The binder covers a patch of a PilZ domain-containing protein from Caenibius where strands, loops and a helix meet. The patch has a mostly nonpolar middle, with charged side chains around its rim. The binder is a helical minibinder of 89 residues.

Target sequence: MQEQTGAKMKIPGTYVDECRTQHDVTVVDLSCAGCRVAGDRNSAAAGSVVRFFIGAIGPIEGRAEARCGDDLRISFVNPIEPRIVEHFAAA

Starting binder sequence: SLWAQLRELARRPLSDREAQRIFRIVIGALEKAASSVERARSAAEMAENLAREFDRAVREGRVSKRDARRAKMFESDAVLILEMVEDRQ

Every structure and every statement about binding here comes from computational prediction, not measurement.

In the starting design, binder helix 2 lies against the target's strands. Its Arg24 forms a salt bridge with target Asp24, Ile27 rests on target Phe53, and Glu31 pairs with target Arg51. Binder helix 4 runs from target Pro12, across the loop holding Gly55, Ala56 and Ile57, to the target helix carrying Arg83, Ile84, His87 and Phe88. Each variant is built on, and compared with, the best design so far, called the baseline.

## Variant 1: p.Asp77Ile

The effect of p.Asp77Ile on predicted binding is a large impairment. Binder Asp77, in helix 4, hydrogen-bonds to the backbone of target Ala56 and to target His87, while packing against Ala56, Ile57 and Phe88. With isoleucine, the binder can no longer be placed reliably on the target. Isoleucine might seem suited to such nonpolar neighbours, but its side chain cannot form hydrogen bonds, which probably matters more.

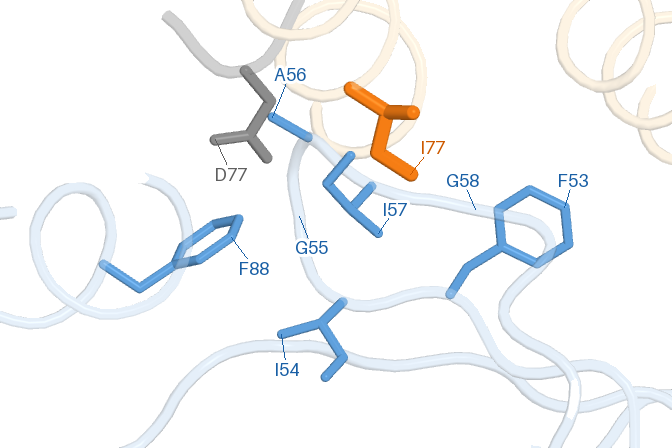
p.Asp77Ile near target Ala56, Ile57 and Phe88, with the old side chain in gray, the new one in orange and target residues in blue. Throughout, dashed lines are the polar contacts of just the one model drawn; the discussion ignores those that don't recur across predictions.

## Variant 2: p.Arg24Ser + p.Ala33Leu

Compared with the baseline, p.Arg24Ser + p.Ala33Leu produces looser predicted binding. Binder Arg24 packs against target Gln22 and pairs with target Asp24, whereas Ala33, also in helix 2, has no lasting target contact. The variant's position on the target is uncertain. Serine is short and uncharged, so it cannot keep the salt bridge, but the leucine may share the blame.

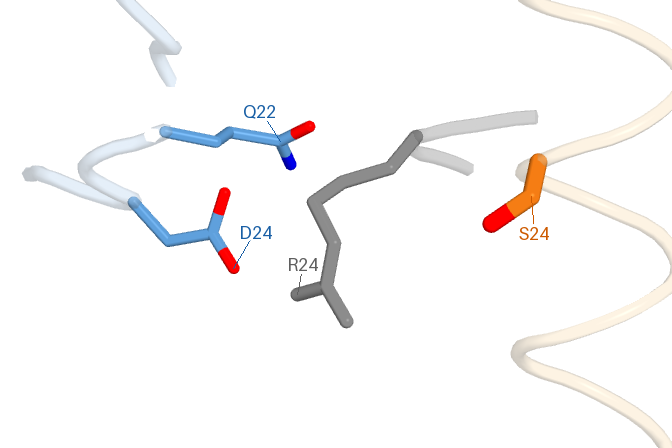
p.Arg24Ser beside target Gln22 and Asp24.

## Variant 3: p.Asp77Glu

p.Asp77Glu is expected to lower affinity for the target sharply. Glutamate keeps the negative charge and adds just one methylene group, yet no dependable complex emerges. Charge alone is evidently not enough. The carboxylate probably needs aspartate's shorter reach to meet both the target's Ala56 backbone and its His87.

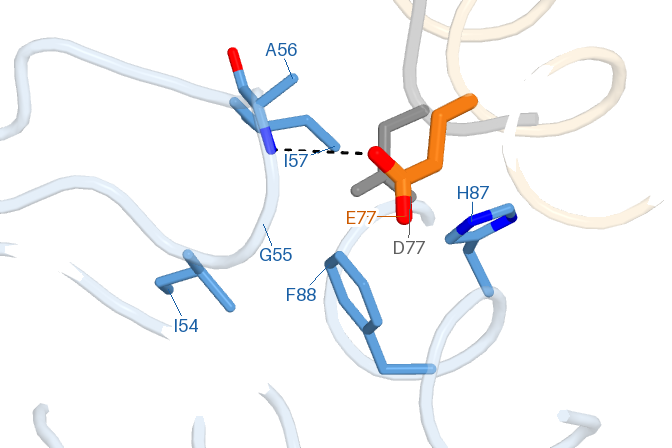
p.Asp77Glu among target Ala56, Ile57, His87 and Phe88.

## Variant 4: p.Glu31Lys + p.Asp77Gly

What p.Glu31Lys + p.Asp77Gly does to predicted binding is reduce it greatly. Binder Glu31 forms a salt bridge with target Arg51 and lies against Phe53 and Pro59, so lysine would put like charges together. Glycine removes the side chain that makes the hydrogen bonds at binder position 77. The docking becomes uncertain, and either replacement could be responsible.

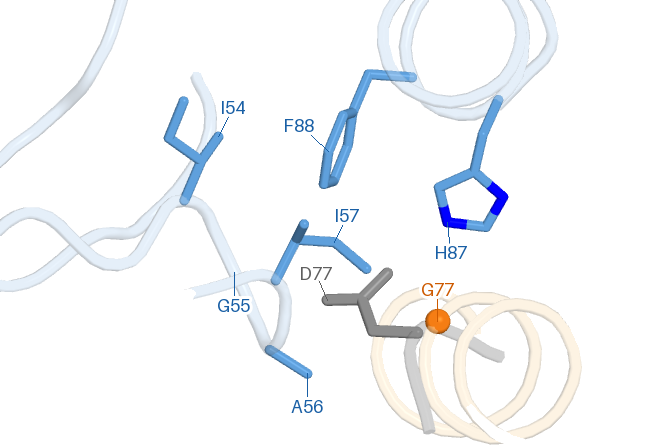
p.Asp77Gly with target Ala56, Ile57, His87 and Phe88.

## Variant 5: p.Arg39Gln

For predicted binding, p.Arg39Gln is a probable improvement. Binder position 39, in helix 3, makes no sustained target contact as arginine or as glutamine. Elsewhere, binder Glu31 stops packing against target Phe53. The contacts do not explain the gain, although removing a positive charge might act indirectly. This variant becomes the baseline.

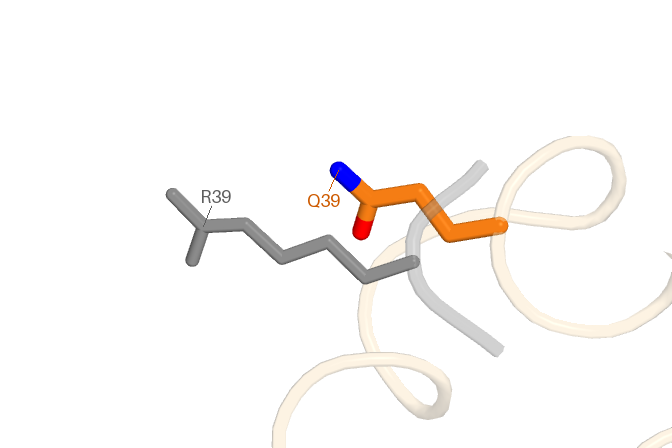
p.Arg39Gln, with no target residue close enough to be drawn.

## Variant 6: p.Arg24Ile

Relative to the new baseline, p.Arg24Ile gives much looser binding in the model. In this baseline, binder Arg24 hydrogen-bonds to target Gln22 and packs against it. With isoleucine, the prediction finds no convincing arrangement. Together with the serine result, this suggests that the polar edge at target Gln22 and Asp24 favors a long side chain able to donate hydrogen bonds.

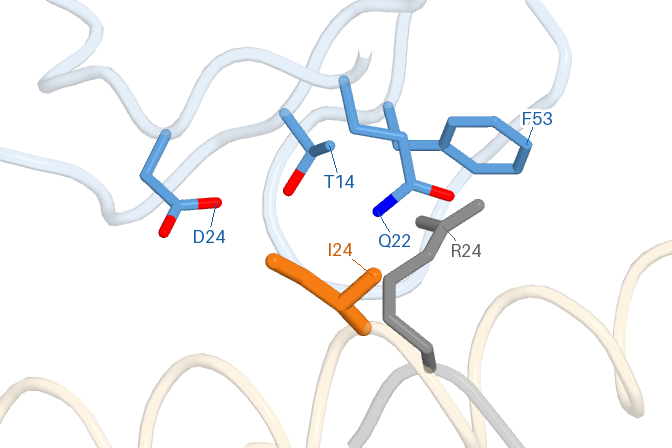
p.Arg24Ile near target Thr14, Gln22, Asp24 and Phe53.

## Variant 7: p.Ala43Met + p.Ser76Gly

p.Ala43Met + p.Ser76Gly is expected to weaken affinity substantially. Binder Ala43, in helix 3, has no regular contact with the target, and Ser76, in helix 4, only grazes target His87. The variant cannot be docked with confidence, which these sparse contacts do not explain. Methionine could crowd the binder's own helices, or glycine could loosen helix 4, but the pair does not separate the two.

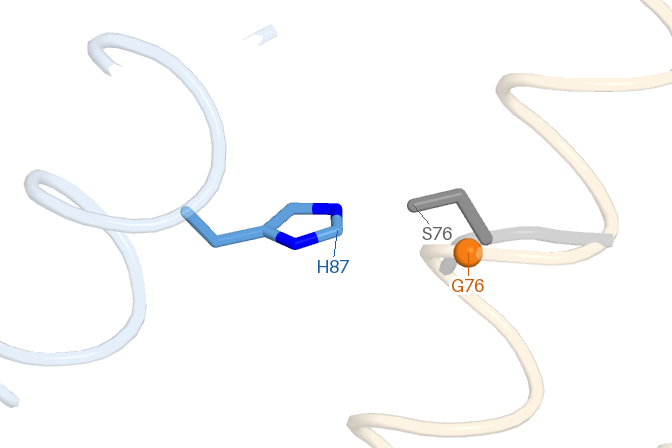
p.Ser76Gly next to target His87.

## Variant 8: p.Glu83Pro

What p.Glu83Pro does to modelled binding is cut it severely. Binder Glu83 merely brushes target Arg83, so there is little direct contact to lose, yet the binding geometry becomes unreliable. Proline lacks the backbone NH that a helix needs for hydrogen bonding. It probably distorts helix 4 amid binder Leu80, Met84 and Asp87, which all meet the target's helix.

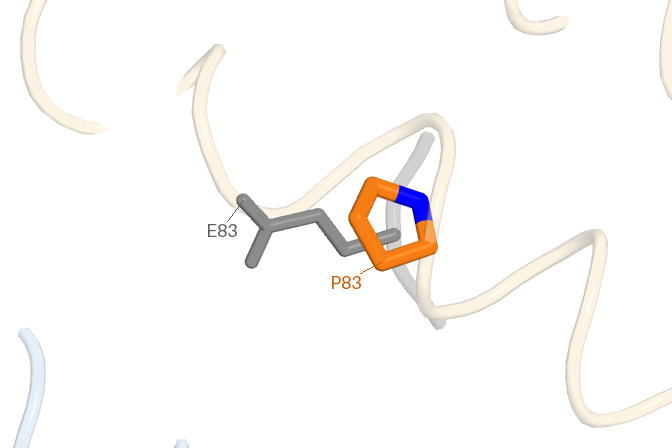
p.Glu83Pro laid onto the earlier design's pose, with no target residue close enough to be drawn.

## Variant 9: p.Ala43Met + p.Ile81Phe

The predicted effect of p.Ala43Met + p.Ile81Phe is a major impairment. Binder Ile81 sits against target Ile57 in an aliphatic contact, while Ala43 lies off the interface. No trustworthy complex is obtained. A rigid aromatic ring may be too bulky beside Ile57, but p.Ala43Met also appears in variant 7 and could account for both losses.

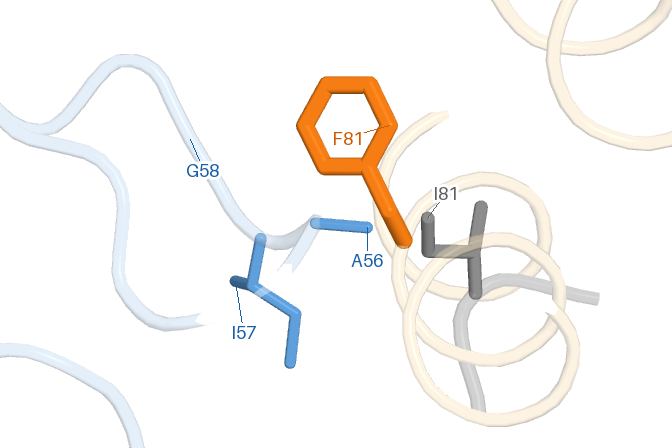
p.Ile81Phe beside target Ala56, Ile57 and Gly58.

## Variant 10: p.Phe74Met + p.Ser76Gly

Compared with the baseline, p.Phe74Met + p.Ser76Gly produces much tighter predicted binding. Binder Phe74 rests on target Ala56, whereas Met74 keeps no steady hold on the target. Gly76 grazes target His87, just as the serine does. The gains appear elsewhere: binder Gln20 now packs against target Asp24, Glu31 returns to Phe53, and Leu80 reaches Ile57.

Smaller side chains at these positions may let both helices settle more snugly, though neither replacement can be credited alone. Glycine at 76 is tolerated in this setting, which shifts suspicion for variant 7 toward Met43. Both replacements join Gln39 in the baseline.

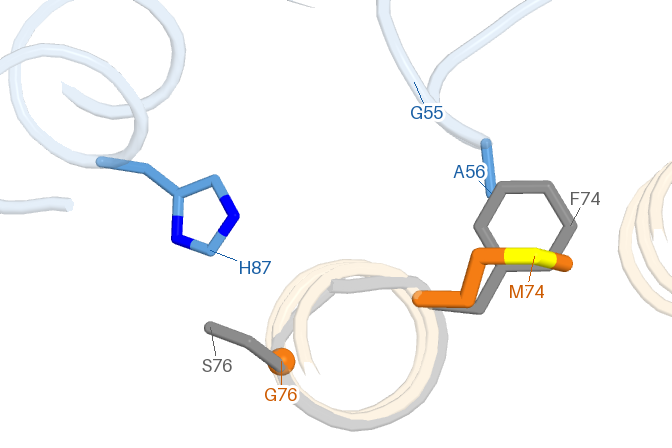
p.Phe74Met + p.Ser76Gly with target Gly55, Ala56 and His87.

## Variant 11: p.Met46Lys

p.Met46Lys is expected to lower affinity considerably. Neither methionine nor lysine at this position in binder helix 3 contacts the target consistently. However, two recently gained contacts disappear: binder Gln20 with target Asp24, and binder Leu80 with target Ile57. A charge in place of a nonpolar side chain may disturb the packing that positions the binding helices.

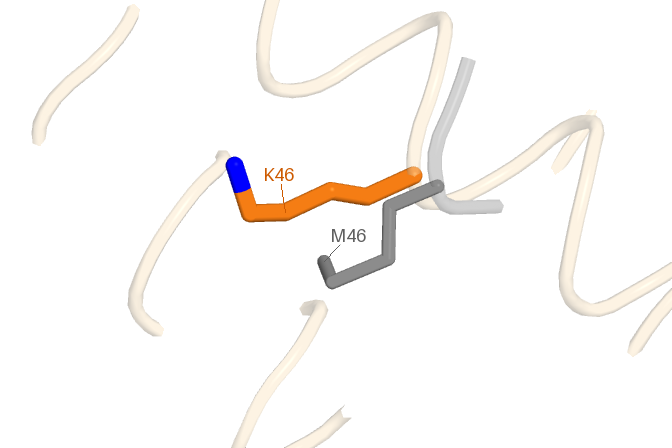
p.Met46Lys, with no target residue near enough to show.

## Variant 12: p.Glu31Trp

What p.Glu31Trp does to computed binding is reduce it. Tryptophan keeps the contact with target Phe53 and adds Thr14, but gives up Pro59 and the salt bridge to Arg51. Binder Leu30 gains target Ala56 and Leu80 gains target Arg83, while binder Ile27 leaves Phe53 and Ala56, and Gln20 leaves Asp24. The large ring seems to shift helix 2, and the new packing apparently does not repay the losses.

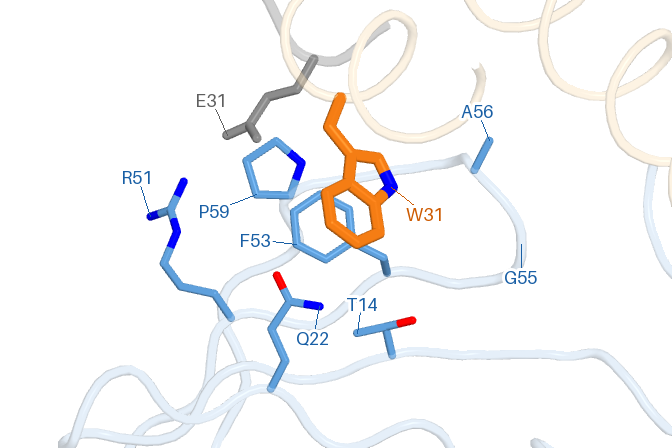
p.Glu31Trp among target Thr14, Arg51, Phe53 and Pro59.

## Variant 13: p.Ala43Met + p.Ile81Phe

On the current baseline, p.Ala43Met + p.Ile81Phe is a large predicted impairment. Binder Ile81 still lies against target Ile57 before the change, and the placement is doubtful after it, as in variant 9. Met74 and Gly76 evidently do not help the design accommodate this bulkier pair.

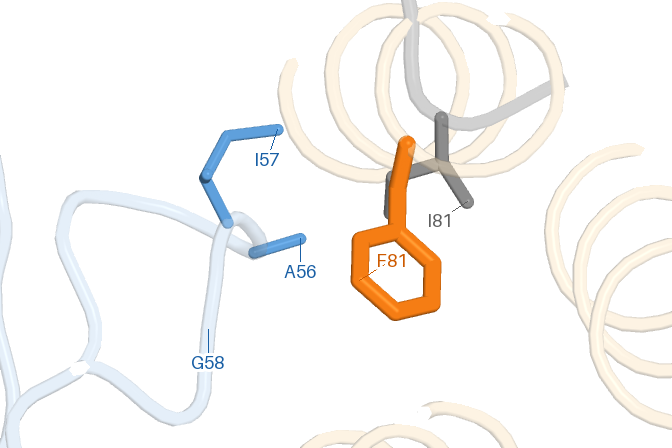
p.Ile81Phe near target Ala56, Ile57 and Gly58.

## Variant 14: p.Ala33Leu + p.Ala43Met

Set against the baseline, p.Ala33Leu + p.Ala43Met yields far looser predicted binding. Neither binder alanine has a persistent target contact, yet the variant lacks a well-defined position on the target. Larger side chains may push the binder's helices apart. Every variant containing either replacement fares worse, although neither is tested alone.

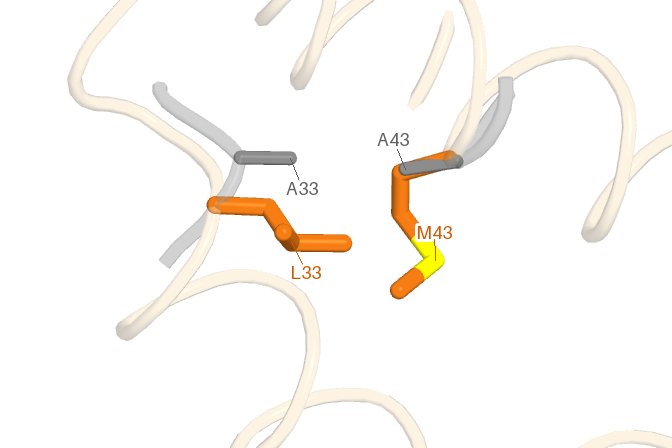
p.Ala33Leu + p.Ala43Met, with no target residue within drawing distance.

## Variant 15: p.Met46Lys + p.Ile81Phe

p.Met46Lys + p.Ile81Phe is expected to reduce affinity greatly. Lys46 is already costly by itself, though it still permits a defined complex. Adding phenylalanine where binder Ile81 meets target Ile57 leaves the docking unresolved. That fits the idea that the ring is too large, without showing its effect in isolation.

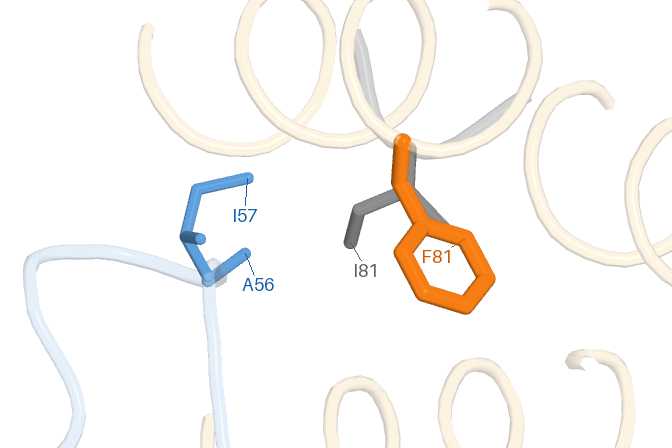
p.Ile81Phe against target Ala56 and Ile57.

## Variant 16: p.Asp77Gln + p.Asp87Gly

What p.Asp77Gln + p.Asp87Gly does to predicted binding is weaken it drastically. Glutamine can form hydrogen bonds, but it is neutral and longer than the aspartate that links target Ala56 and His87. Glycine removes binder Asp87's salt bridge to target Arg83. No credible complex results. The damage cannot be apportioned, but it agrees with the other changes at binder position 77.

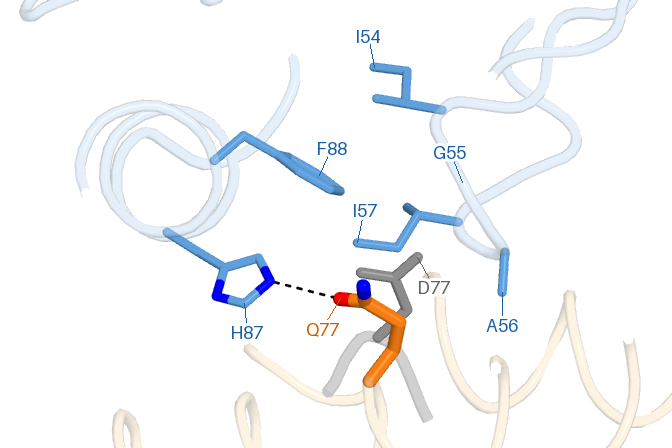
p.Asp77Gln among target Ala56, Ile57, His87 and Phe88.

## Variant 17: p.Asp16Pro

For predicted binding, p.Asp16Pro is a probable wash. Binder position 16 has no stable target contact with either residue. It comes early in helix 2, where proline is usually easier to accommodate than farther along a helix, which may explain the contrast with p.Glu83Pro. The baseline is unchanged.

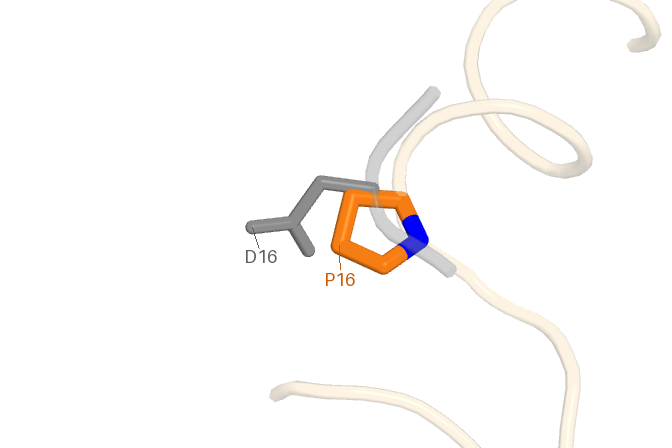
p.Asp16Pro, with no target residue close enough to appear.

## What the target favors

The best design is variant 10, which carries p.Arg39Gln + p.Phe74Met + p.Ser76Gly. It has a confidently modelled interface and is predicted to bind much better than the starting design.

Final binder sequence: SLWAQLRELARRPLSDREAQRIFRIVIGALEKAASSVEQARSAAEMAENLAREFDRAVREGRVSKRDARRAKMMEGDAVLILEMVEDRQ

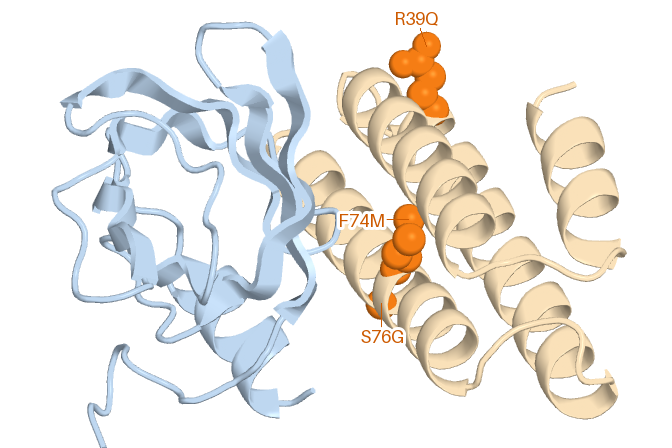
The whole final complex, with the target in pale blue, the binder in pale orange and the side chains that differ from the start as orange spheres.

The predictions most clearly favor aspartate at binder position 77, where a short carboxylate hydrogen-bonds to the target's Ala56 backbone and His87. Around it, the modelled interface uses aliphatic side chains: binder Ile27 on target Phe53 and Ala56, Leu80 on Ile57, Ile84 and His87, Ile81 on Ile57, and Met84 on Arg83 and Ile84. Binder Arg70 and Met73 cover target Pro12. Of these packing positions, only 81 is varied, and never alone.

At the rim, the predictions favor complementary charges, with binder Arg24 facing target Asp24, Glu31 facing Arg51 and, on weaker evidence, Asp87 facing Arg83. They also favor Met74 with Gly76, and Gln39, although these add no direct contacts of their own.

They argue against replacing binder Asp77 even conservatively, losing the charges at 24 or 31, putting lysine at 46, or placing proline within the binding stretch of helix 4. Extra bulk at 33, 43 and 81 also looks best avoided, though that evidence comes only from paired replacements.